Biochemist: The target is the transcriptional regulatory protein CitT from Halalkalibacterium halodurans.

Target sequence: MTKLYKVLIIEDDFRVAQIQEQMVNDHPYFHVISTCRTGGEALDYLSEKAAALDLILLDVYIPDVKGLELLWAIREKFRDVDIMMVTAAKEVDTVQEALRGGIIDYLLKPVQKEVLHQRLDAYVQKRELFGERRQVSQEELDQLRQVQVRVQVGETPLPKGIDRLTLEKVVNALEEAETQGLTAMEGARLIGASRSTVRRYFEYLIHTKKAKAEVNYGDVGRPERRYFLC

Starting nanobody: EVQLVESGGGLVQPGGSLTLSCAASGFTFSEEALAWYRQAPGKKRELVAGITSGGITYYADSVKGRFTISRDNAKNSVYLQMNSLRAEDTAVYYCARFGGYSWDFDFDYWGQGTLVTVSS

A model of the two together, with the target as the first chain:
Amino acid sequence: MTKLYKVLIIEDDFRVAQIQEQMVNDHPYFHVISTCRTGGEALDYLSEKAAALDLILLDVYIPDVKGLELLWAIREKFRDVDIMMVTAAKEVDTVQEALRGGIIDYLLKPVQKEVLHQRLDAYVQKRELFGERRQVSQEELDQLRQVQVRVQVGETPLPKGIDRLTLEKVVNALEEAETQGLTAMEGARLIGASRSTVRRYFEYLIHTKKAKAEVNYGDVGRPERRYFLC
Amino acid sequence: EVQLVESGGGLVQPGGSLTLSCAASGFTFSEEALAWYRQAPGKKRELVAGITSGGITYYADSVKGRFTISRDNAKNSVYLQMNSLRAEDTAVYYCARFGGYSWDFDFDYWGQGTLVTVSS
């Protein structure tokens, strides 16, 4: 069953904190449990409540903090809490230093809800990969790396047997077919793949609710399954 | 129509207490953040206290420990309990609603304000 992840926001502007709280709380698996306006408040809160937290959304620009000193203080004292940066700070040196601090992600303001949710989804996937495990294999570590790459480029992880390039070709073919749709045979001809390969991609798109299928009877009375984008 | 109606202001001696109320209508109260701002003569309007839709509170440093913001979603109301009042708390106090998800941070409605005077 899916865990409800507890979030602390560290942000000195009440309006920004409200926006972030709304975006986080709109995600079914995350809930903001507190906000802190200063580095001092954050460290005091964590001293009492760090064990109750899963994730911190951290801004670089906090009134009583020089640069990334708060990030480093949290890393030293509260190793089990994950940190995602949400900030307007875009200088390369700042970003590089934060990445060396073992943050899970770095988001530049203004952040769209859809982007934040994609990154939260990736966080859940990483946590579930390691959840009940005592050990990992190299294959599992490689899967973790692939999840991170896909999130950074704005993609959902693809299941085994589904290749991104082929998926793009299938989606493009369905887009060009518009209201006519495609059969698996027609898709195979357009893409240059086997009928069974194209059907696998079509059924994946149906499963993810990005396509639908309809049965259409031709002139000779044989039904054919036609696929359409949603 | 969106309405925010403040009440509870008045004259009070230093060290005294007041409770401000803001009755809201015309929107889904439980989904919005509410705040109290104040404006003294000749000064810019400043945030006093805020409460998010999730019930999380913010306070200006000058009022922390003395003022408490709360909300009652059943009554569509937000409150500001003001204790240990000082002369510098003298201002018109405004209830405000934040205007959605916009990173432009527009307030789309303010109340008319209620005057608080702290004087001997």
């Amino acid at each position: 069953m899916t865990k409800l992840y507890k979030v602390l926001i560290i942000e000195d502007d009440f309006r920004v904190a409200q926006i972030q709280e709304q975006m986080v709380n709109d995600h079914p698996y995350f809930h903001v449990i507190s906000t802190c306006r200063t580095g001092g408040e954050a460290l005091d809160y964590l001293s009492e409540k760090a064990a109750a937290l899963d994730l911190i959304l951290l801004d670089v620009y906090i009134p009583d903090v020089k640069g990334l000193e708060l990030l480093w203080a949290i890393r030293e004292k509260f190793r089990d809490v994950d940190i995602m940066m949400v900030t307007a700070a875009k200088e390369v040196d700042t970003v590089q230093e934060a990445l060396r601090g073992g943050i899970i992600d770095y988001l530049l303001k203004p952040v769209q809800k859809e982007v934040l949710h994609q990154r939260l989804d990736a966080y859940v996937q990483k946590r579930e990969l390691f959840g009940e495990r005592r050990q990992v294999s190299q294959e599992e570590l490689d899967q973790l790396r692939q999840v991170q790459v896909r999130v950074q480029v704005g993609e959902t992880p693809l299941p085994k047997g589904i290749d991104r390039l082929t998926l793009e070709k299938v989606v493009n073919a369905l887009e060009e077919a518009e209201t006519q749709g495609l059969t698996a045979m027609e898709g195979a001809r357009l893409i240059g793949a086997s009928r069974s390969t194209v059907r696998r991609y079509f059924e994946y798109l149906i499963h993810t609710k990005k396509a639908k299928a309809e049965v259409n009877y031709g002139d000779v009375g044989r039904p054919e399954r036609r696929y359409f984008l949603c | 129509e969106v309405q925010l109606v403040e009440s509870g202001g008045g004259l009070v001696q230093p060290g005294g207490s007041l409770t401000l109320s803001c009755a809201a209508s015309g929107f889904t109260f439980s989904e919005e953040a509410l705040a109290w701002y104040r404006q003294a003569p000749g000064k810019k309007r400043e945030l006093v206290a805020g409460i998010t839709s999730g019930g999380i509170t913010y306070y200006a440093d000058s009022v922390k420990g003395r003022f408490t913001i709360s909300r009652d979603n059943a009554k569509n109301s937000v409150y500001l309990q003001m204790n240990s009042l000082r002369a510098e708390d003298t201002a018109v106090y405004y209830c405000a609603r934040f205007g959605g998800y916009s990173w432009d941070f527009d307030f789309d409605y303010w109340g008319q304000g209620t005057l608080v005077t702290v004087s001997s």

Every structure and binding outcome we discuss is a computational prediction, not a measurement.

Numbering each chain sequentially, what happens with I56K in the nanobody's CDR2 plus F105V in CDR3?

Structural biologist: Predicted binding is far weaker, so the starting design remains the parent. There, Ile56 rests against the target's Ser34 and Thr35, while Phe105 covers its Arg15, Val16 and Ile19. The mutant cannot be placed reliably. Adding a charge at one contact or shrinking the other could be responsible.

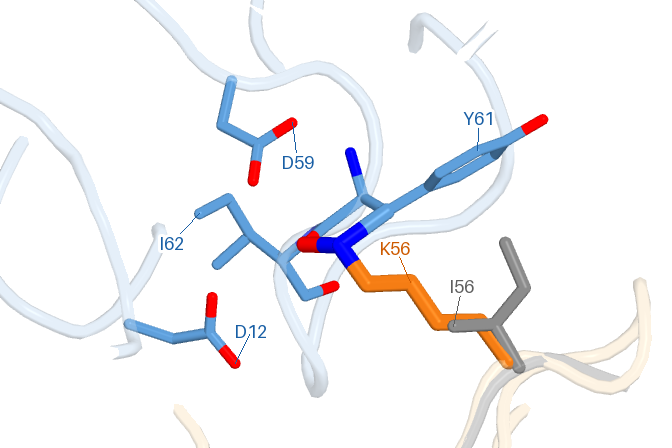
I56K near target Asp12, Asp59, Tyr61 and Ile62 (blue), with the old binder laid onto the new pose, the old side chain gray and the new one orange. Only one of the repeated predictions is pictured each time, with dashes for its possible hydrogen bonds; some don't hold up in repeat predictions, and the text doesn't count them.

Biochemist: What about I56T with F105L?

Structural biologist: That pair is computed to be favorable and becomes the parent. Thr56 keeps the contact with target Thr35. Leu105 still meets target Arg15 and Val16, loses Ile19, and gains a backbone hydrogen bond to Arg15. Elsewhere, the binder's Gly54 loses its backbone bond to target Glu21, and its Trp103 leaves target Met23. A small polar residue and a medium hydrophobic one may fit these sites better, but neither can take the credit alone.

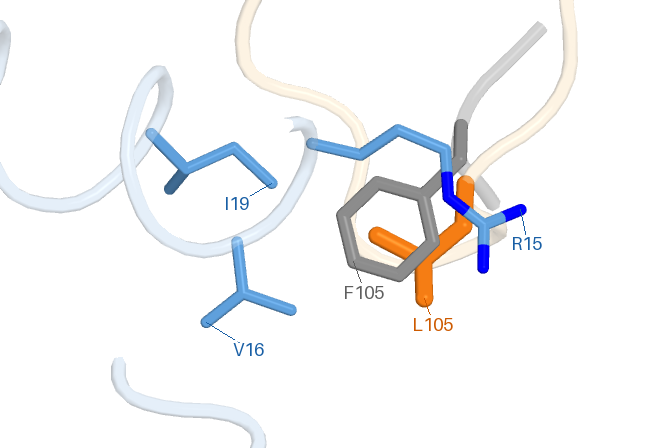
F105L with target Arg15, Val16 and Ile19.

Biochemist: And A33I in CDR1, combined with T56I?

Structural biologist: The modelled interaction gets much weaker, and both are dropped. In the parent, Ala33 lies against target Gln18 and Thr56 against target Thr35; the mutant has no dependable pose. A branched isoleucine might crowd the space that alanine occupies, though this pair cannot establish that.

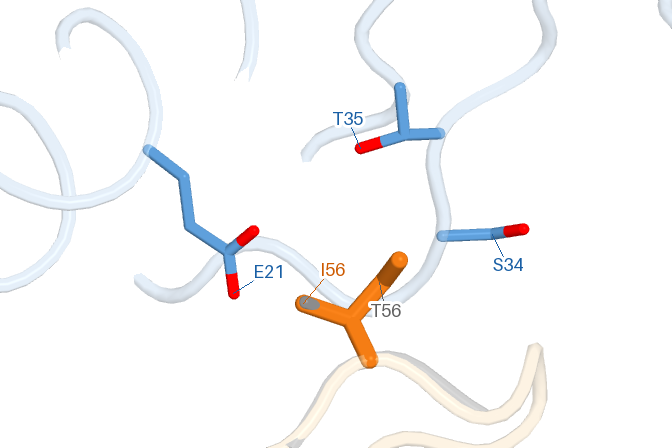
T56I near target Glu21, Ser34 and Thr35, with the old binder overlaid on the new pose.

Biochemist: Suppose T56I comes with F107K in CDR3.

Structural biologist: Predicted binding is much weaker, so the parent stays. The binder's Phe107 sits against target Phe14 and Arg15. Lysine would remove an aromatic partner and bring positive charge near an arginine. That is a plausible cause, but the mutant's placement is uncertain and position 56 changes too.

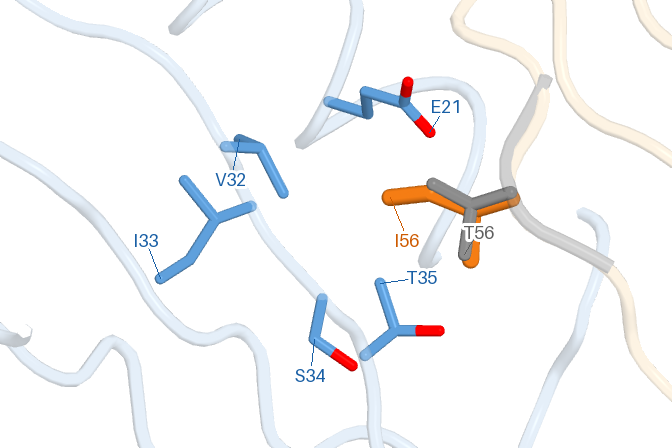
T56I with target Glu21 and Val32 through Thr35, the old binder superposed on the new pose.

Biochemist: How does S53Y in CDR2 fare alongside T56I?

Structural biologist: It is computed to be highly unfavorable, and neither mutation is kept. The parent's Ser53 hydrogen-bonds to target Gln18 through both backbone and side chain, an arrangement that may leave no room for tyrosine. No trustworthy pose emerges. T56I accompanies each of these recent setbacks, yet the starting design docks with Ile56, so its share of the blame is unresolved.

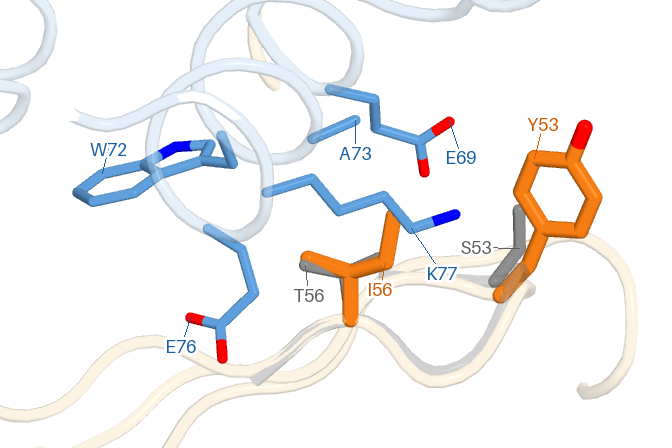
T56I and S53Y near target Glu69, Trp72, Glu76 and Lys77, with the old binder laid onto the new pose.

Biochemist: What does E32Y in CDR1 do?

Structural biologist: The modelled interaction gets stronger, and Tyr32 is carried forward. Both glutamate and tyrosine only graze target Gln18, so the contacts do not explain the gain.

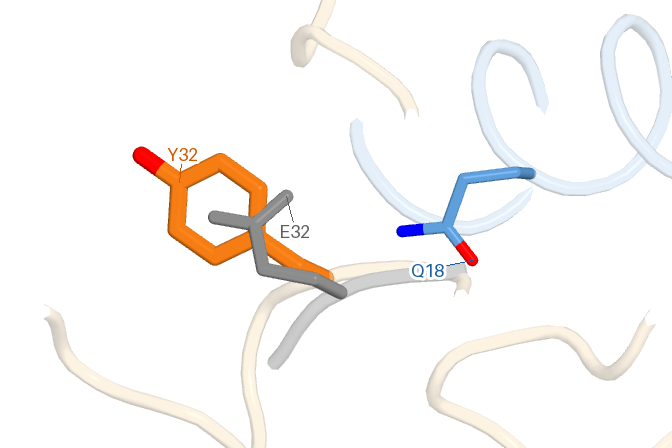
E32Y beside target Gln18.

Biochemist: And G100L in CDR3?

Structural biologist: Predicted binding is about the same, so glycine stays. Gly100 brushes target Ile19 and Gln22, whereas leucine brushes only Gln22. The binder's Asp104 gains a salt bridge to target Arg200, but its Ala35 loses target Phe14, and its Tyr58 loses target Asp12 and a hydrogen bond to the Glu11 backbone. These changes may cancel out.

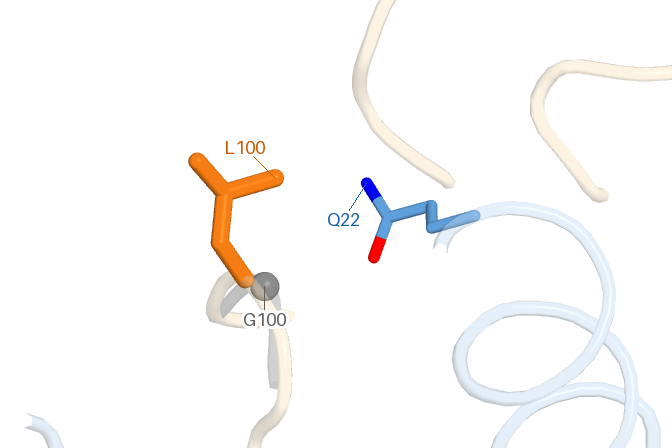
G100L beside target Gln22, with the old binder overlaid on the new pose.

Biochemist: What happens with F107E alone?

Structural biologist: The modelled interaction becomes far weaker, and Phe107 is retained. Without that ring against target Phe14 and Arg15, the nanobody finds no reliable position. Even a charge complementary to arginine fails to substitute, which suggests that this site needs hydrophobic surface. Here the loss can be assigned to position 107 itself.

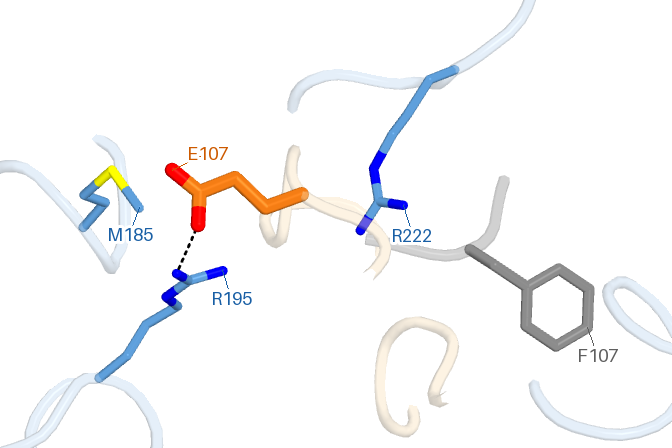
F107E near target Met185, Arg195 and Arg222, with the old binder superposed on the new pose.

Biochemist: How about G100S?

Structural biologist: It is computed to be roughly neutral and is not adopted. Ser100 turns glycine's glancing contact with target Gln22 into a hydrogen bond, but the binder's Glu31 loses its backbone bond to that same residue. Binder Ala35 also loses target Phe14, and binder Tyr58 its bond to target Glu11. The new bond seems to be a trade.

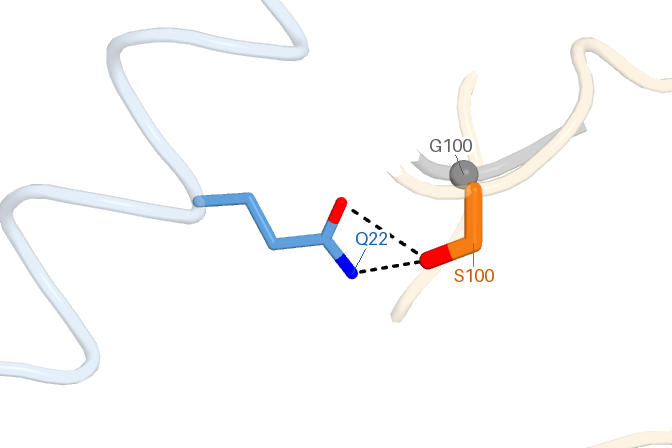
G100S beside target Gln22.

Biochemist: And G100P?

Structural biologist: Predicted binding is slightly stronger, making this the parent. Pro100 settles against target Gln22, which glycine hardly reaches. That glutamine gains a hydrogen bond from binder Ser53 and loses the one from the backbone of binder Glu31. Proline restricts backbone motion, so it may steady the loop in a way leucine and serine do not.

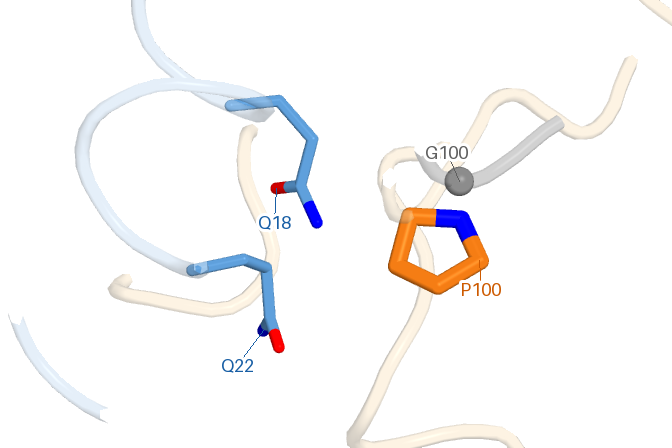
G100P with target Gln18 and Gln22.

Biochemist: In CDR1, what does E31S change?

Structural biologist: The modelled interaction is essentially unchanged, and the parent stands. Glutamate and serine both hydrogen-bond to target Gln18 through the binder's backbone, which needs no particular side chain.

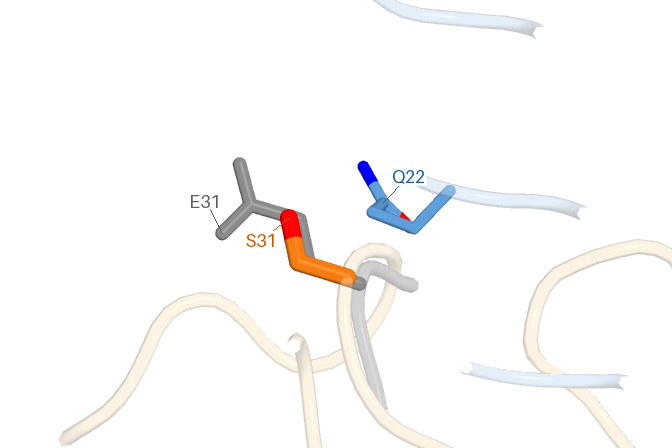
E31S near target Gln22.

Biochemist: What about E31Y?

Structural biologist: This mutation is computed to be favorable and joins the parent. The backbone bond to target Gln18 persists, while binder Pro100 loses its close contact with target Gln22, so the contacts offer no clear reason. Removing the negative charge is probably not enough, since serine does that too without benefit.

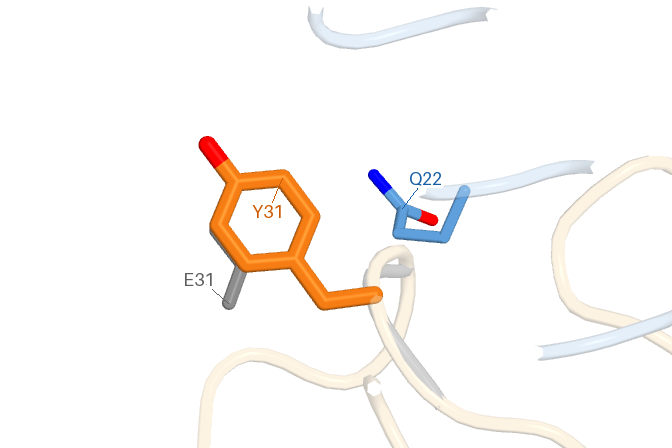
E31Y near target Gln22, with the old binder laid onto the new pose.

Biochemist: How does Y101M in CDR3 compare?

Structural biologist: Predicted binding hardly moves, so Tyr101 stays. Tyrosine lies against target Gln22, Met23 and Lys113 and hydrogen-bonds to Asp26. Methionine gives up that bond but keeps the other contacts and adds target Ile19. Meanwhile, binder Gly54 regains its backbone bond to target Glu21, and target Gln22 regains binder Pro100 but loses its bond to binder Ser53. Filling this space may matter more than the hydroxyl does.

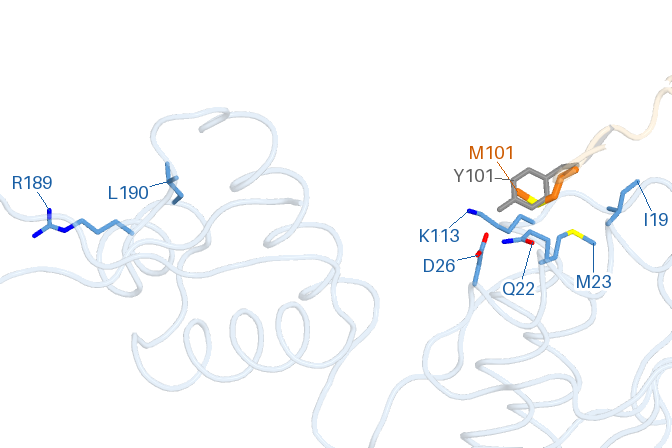
Y101M among target Ile19, Gln22, Met23, Asp26 and Lys113.

Biochemist: And W103Y?

Structural biologist: The modelled interaction gets far weaker, so tryptophan is kept. The binder's Trp103 nestles between Val16 and Ile19 on the target's helix and Lys109, Pro110 and Val111 on a target loop, hydrogen-bonding to the Val111 backbone. Tyrosine retains only Ile19. The binder's Thr52 and Thr56 also lose contacts with target Glu21, and new ones with target Gln22 and Arg37 do not compensate. The larger indole, with its NH donor, probably bridges helix and loop as a phenol cannot.

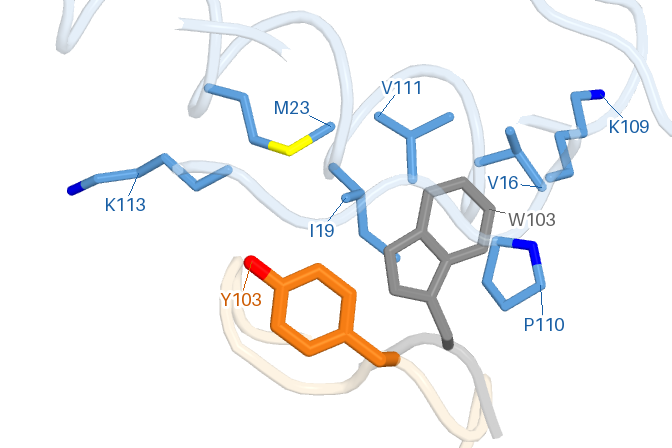
W103Y with target Val16, Ile19, Lys109, Pro110 and Val111.

Biochemist: Which design comes out best overall?

Structural biologist: The one carrying E31Y, E32Y, I56T, G100P and F105L. Its predicted binding is far stronger than the starting design's, and its interface is modelled with confidence.

Final nanobody: EVQLVESGGGLVQPGGSLTLSCAASGFTFSYYALAWYRQAPGKKRELVAGITSGGTTYYADSVKGRFTISRDNAKNSVYLQMNSLRAEDTAVYYCARFGPYSWDLDFDYWGQGTLVTVSS

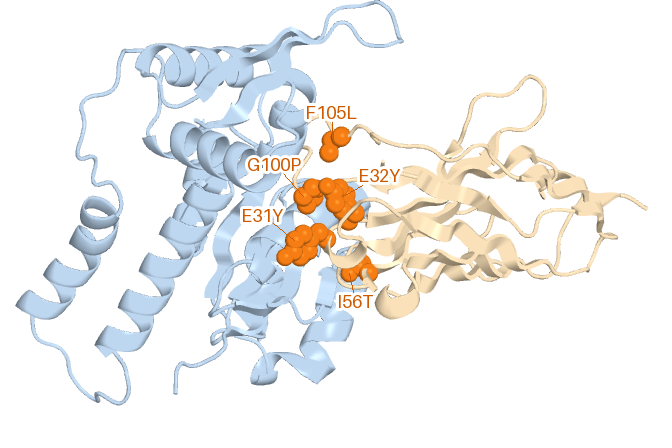
The final complex, with the target pale blue, the binder pale orange and side chains that differ from the start as orange spheres.

Biochemist: So what does CitT want from a binder?

Structural biologist: The predictions favor hydrophobic coverage of the target helix around Phe14 to Met23, supported by hydrogen bonds. The clearest requirements are the binder's Trp103, spanning that helix and the neighboring loop, and Phe107, against target Phe14 and Arg15. Position 101 accepts tyrosine or methionine. The binder's Thr52, Tyr58 and Phe98 also line the interface, although no mutant tests them.

Around that core, the predictions favor Thr56 and Leu105 as a pair, tyrosines at 31 and 32 for unclear reasons, and, slightly, proline at 100. They argue against shrinking Trp103 to tyrosine or putting a charge at 107. More tentatively, because these mutations come only in pairs, they favor avoiding Lys56 with Val105 and keeping binder positions 33 and 53 small where they meet target Gln18.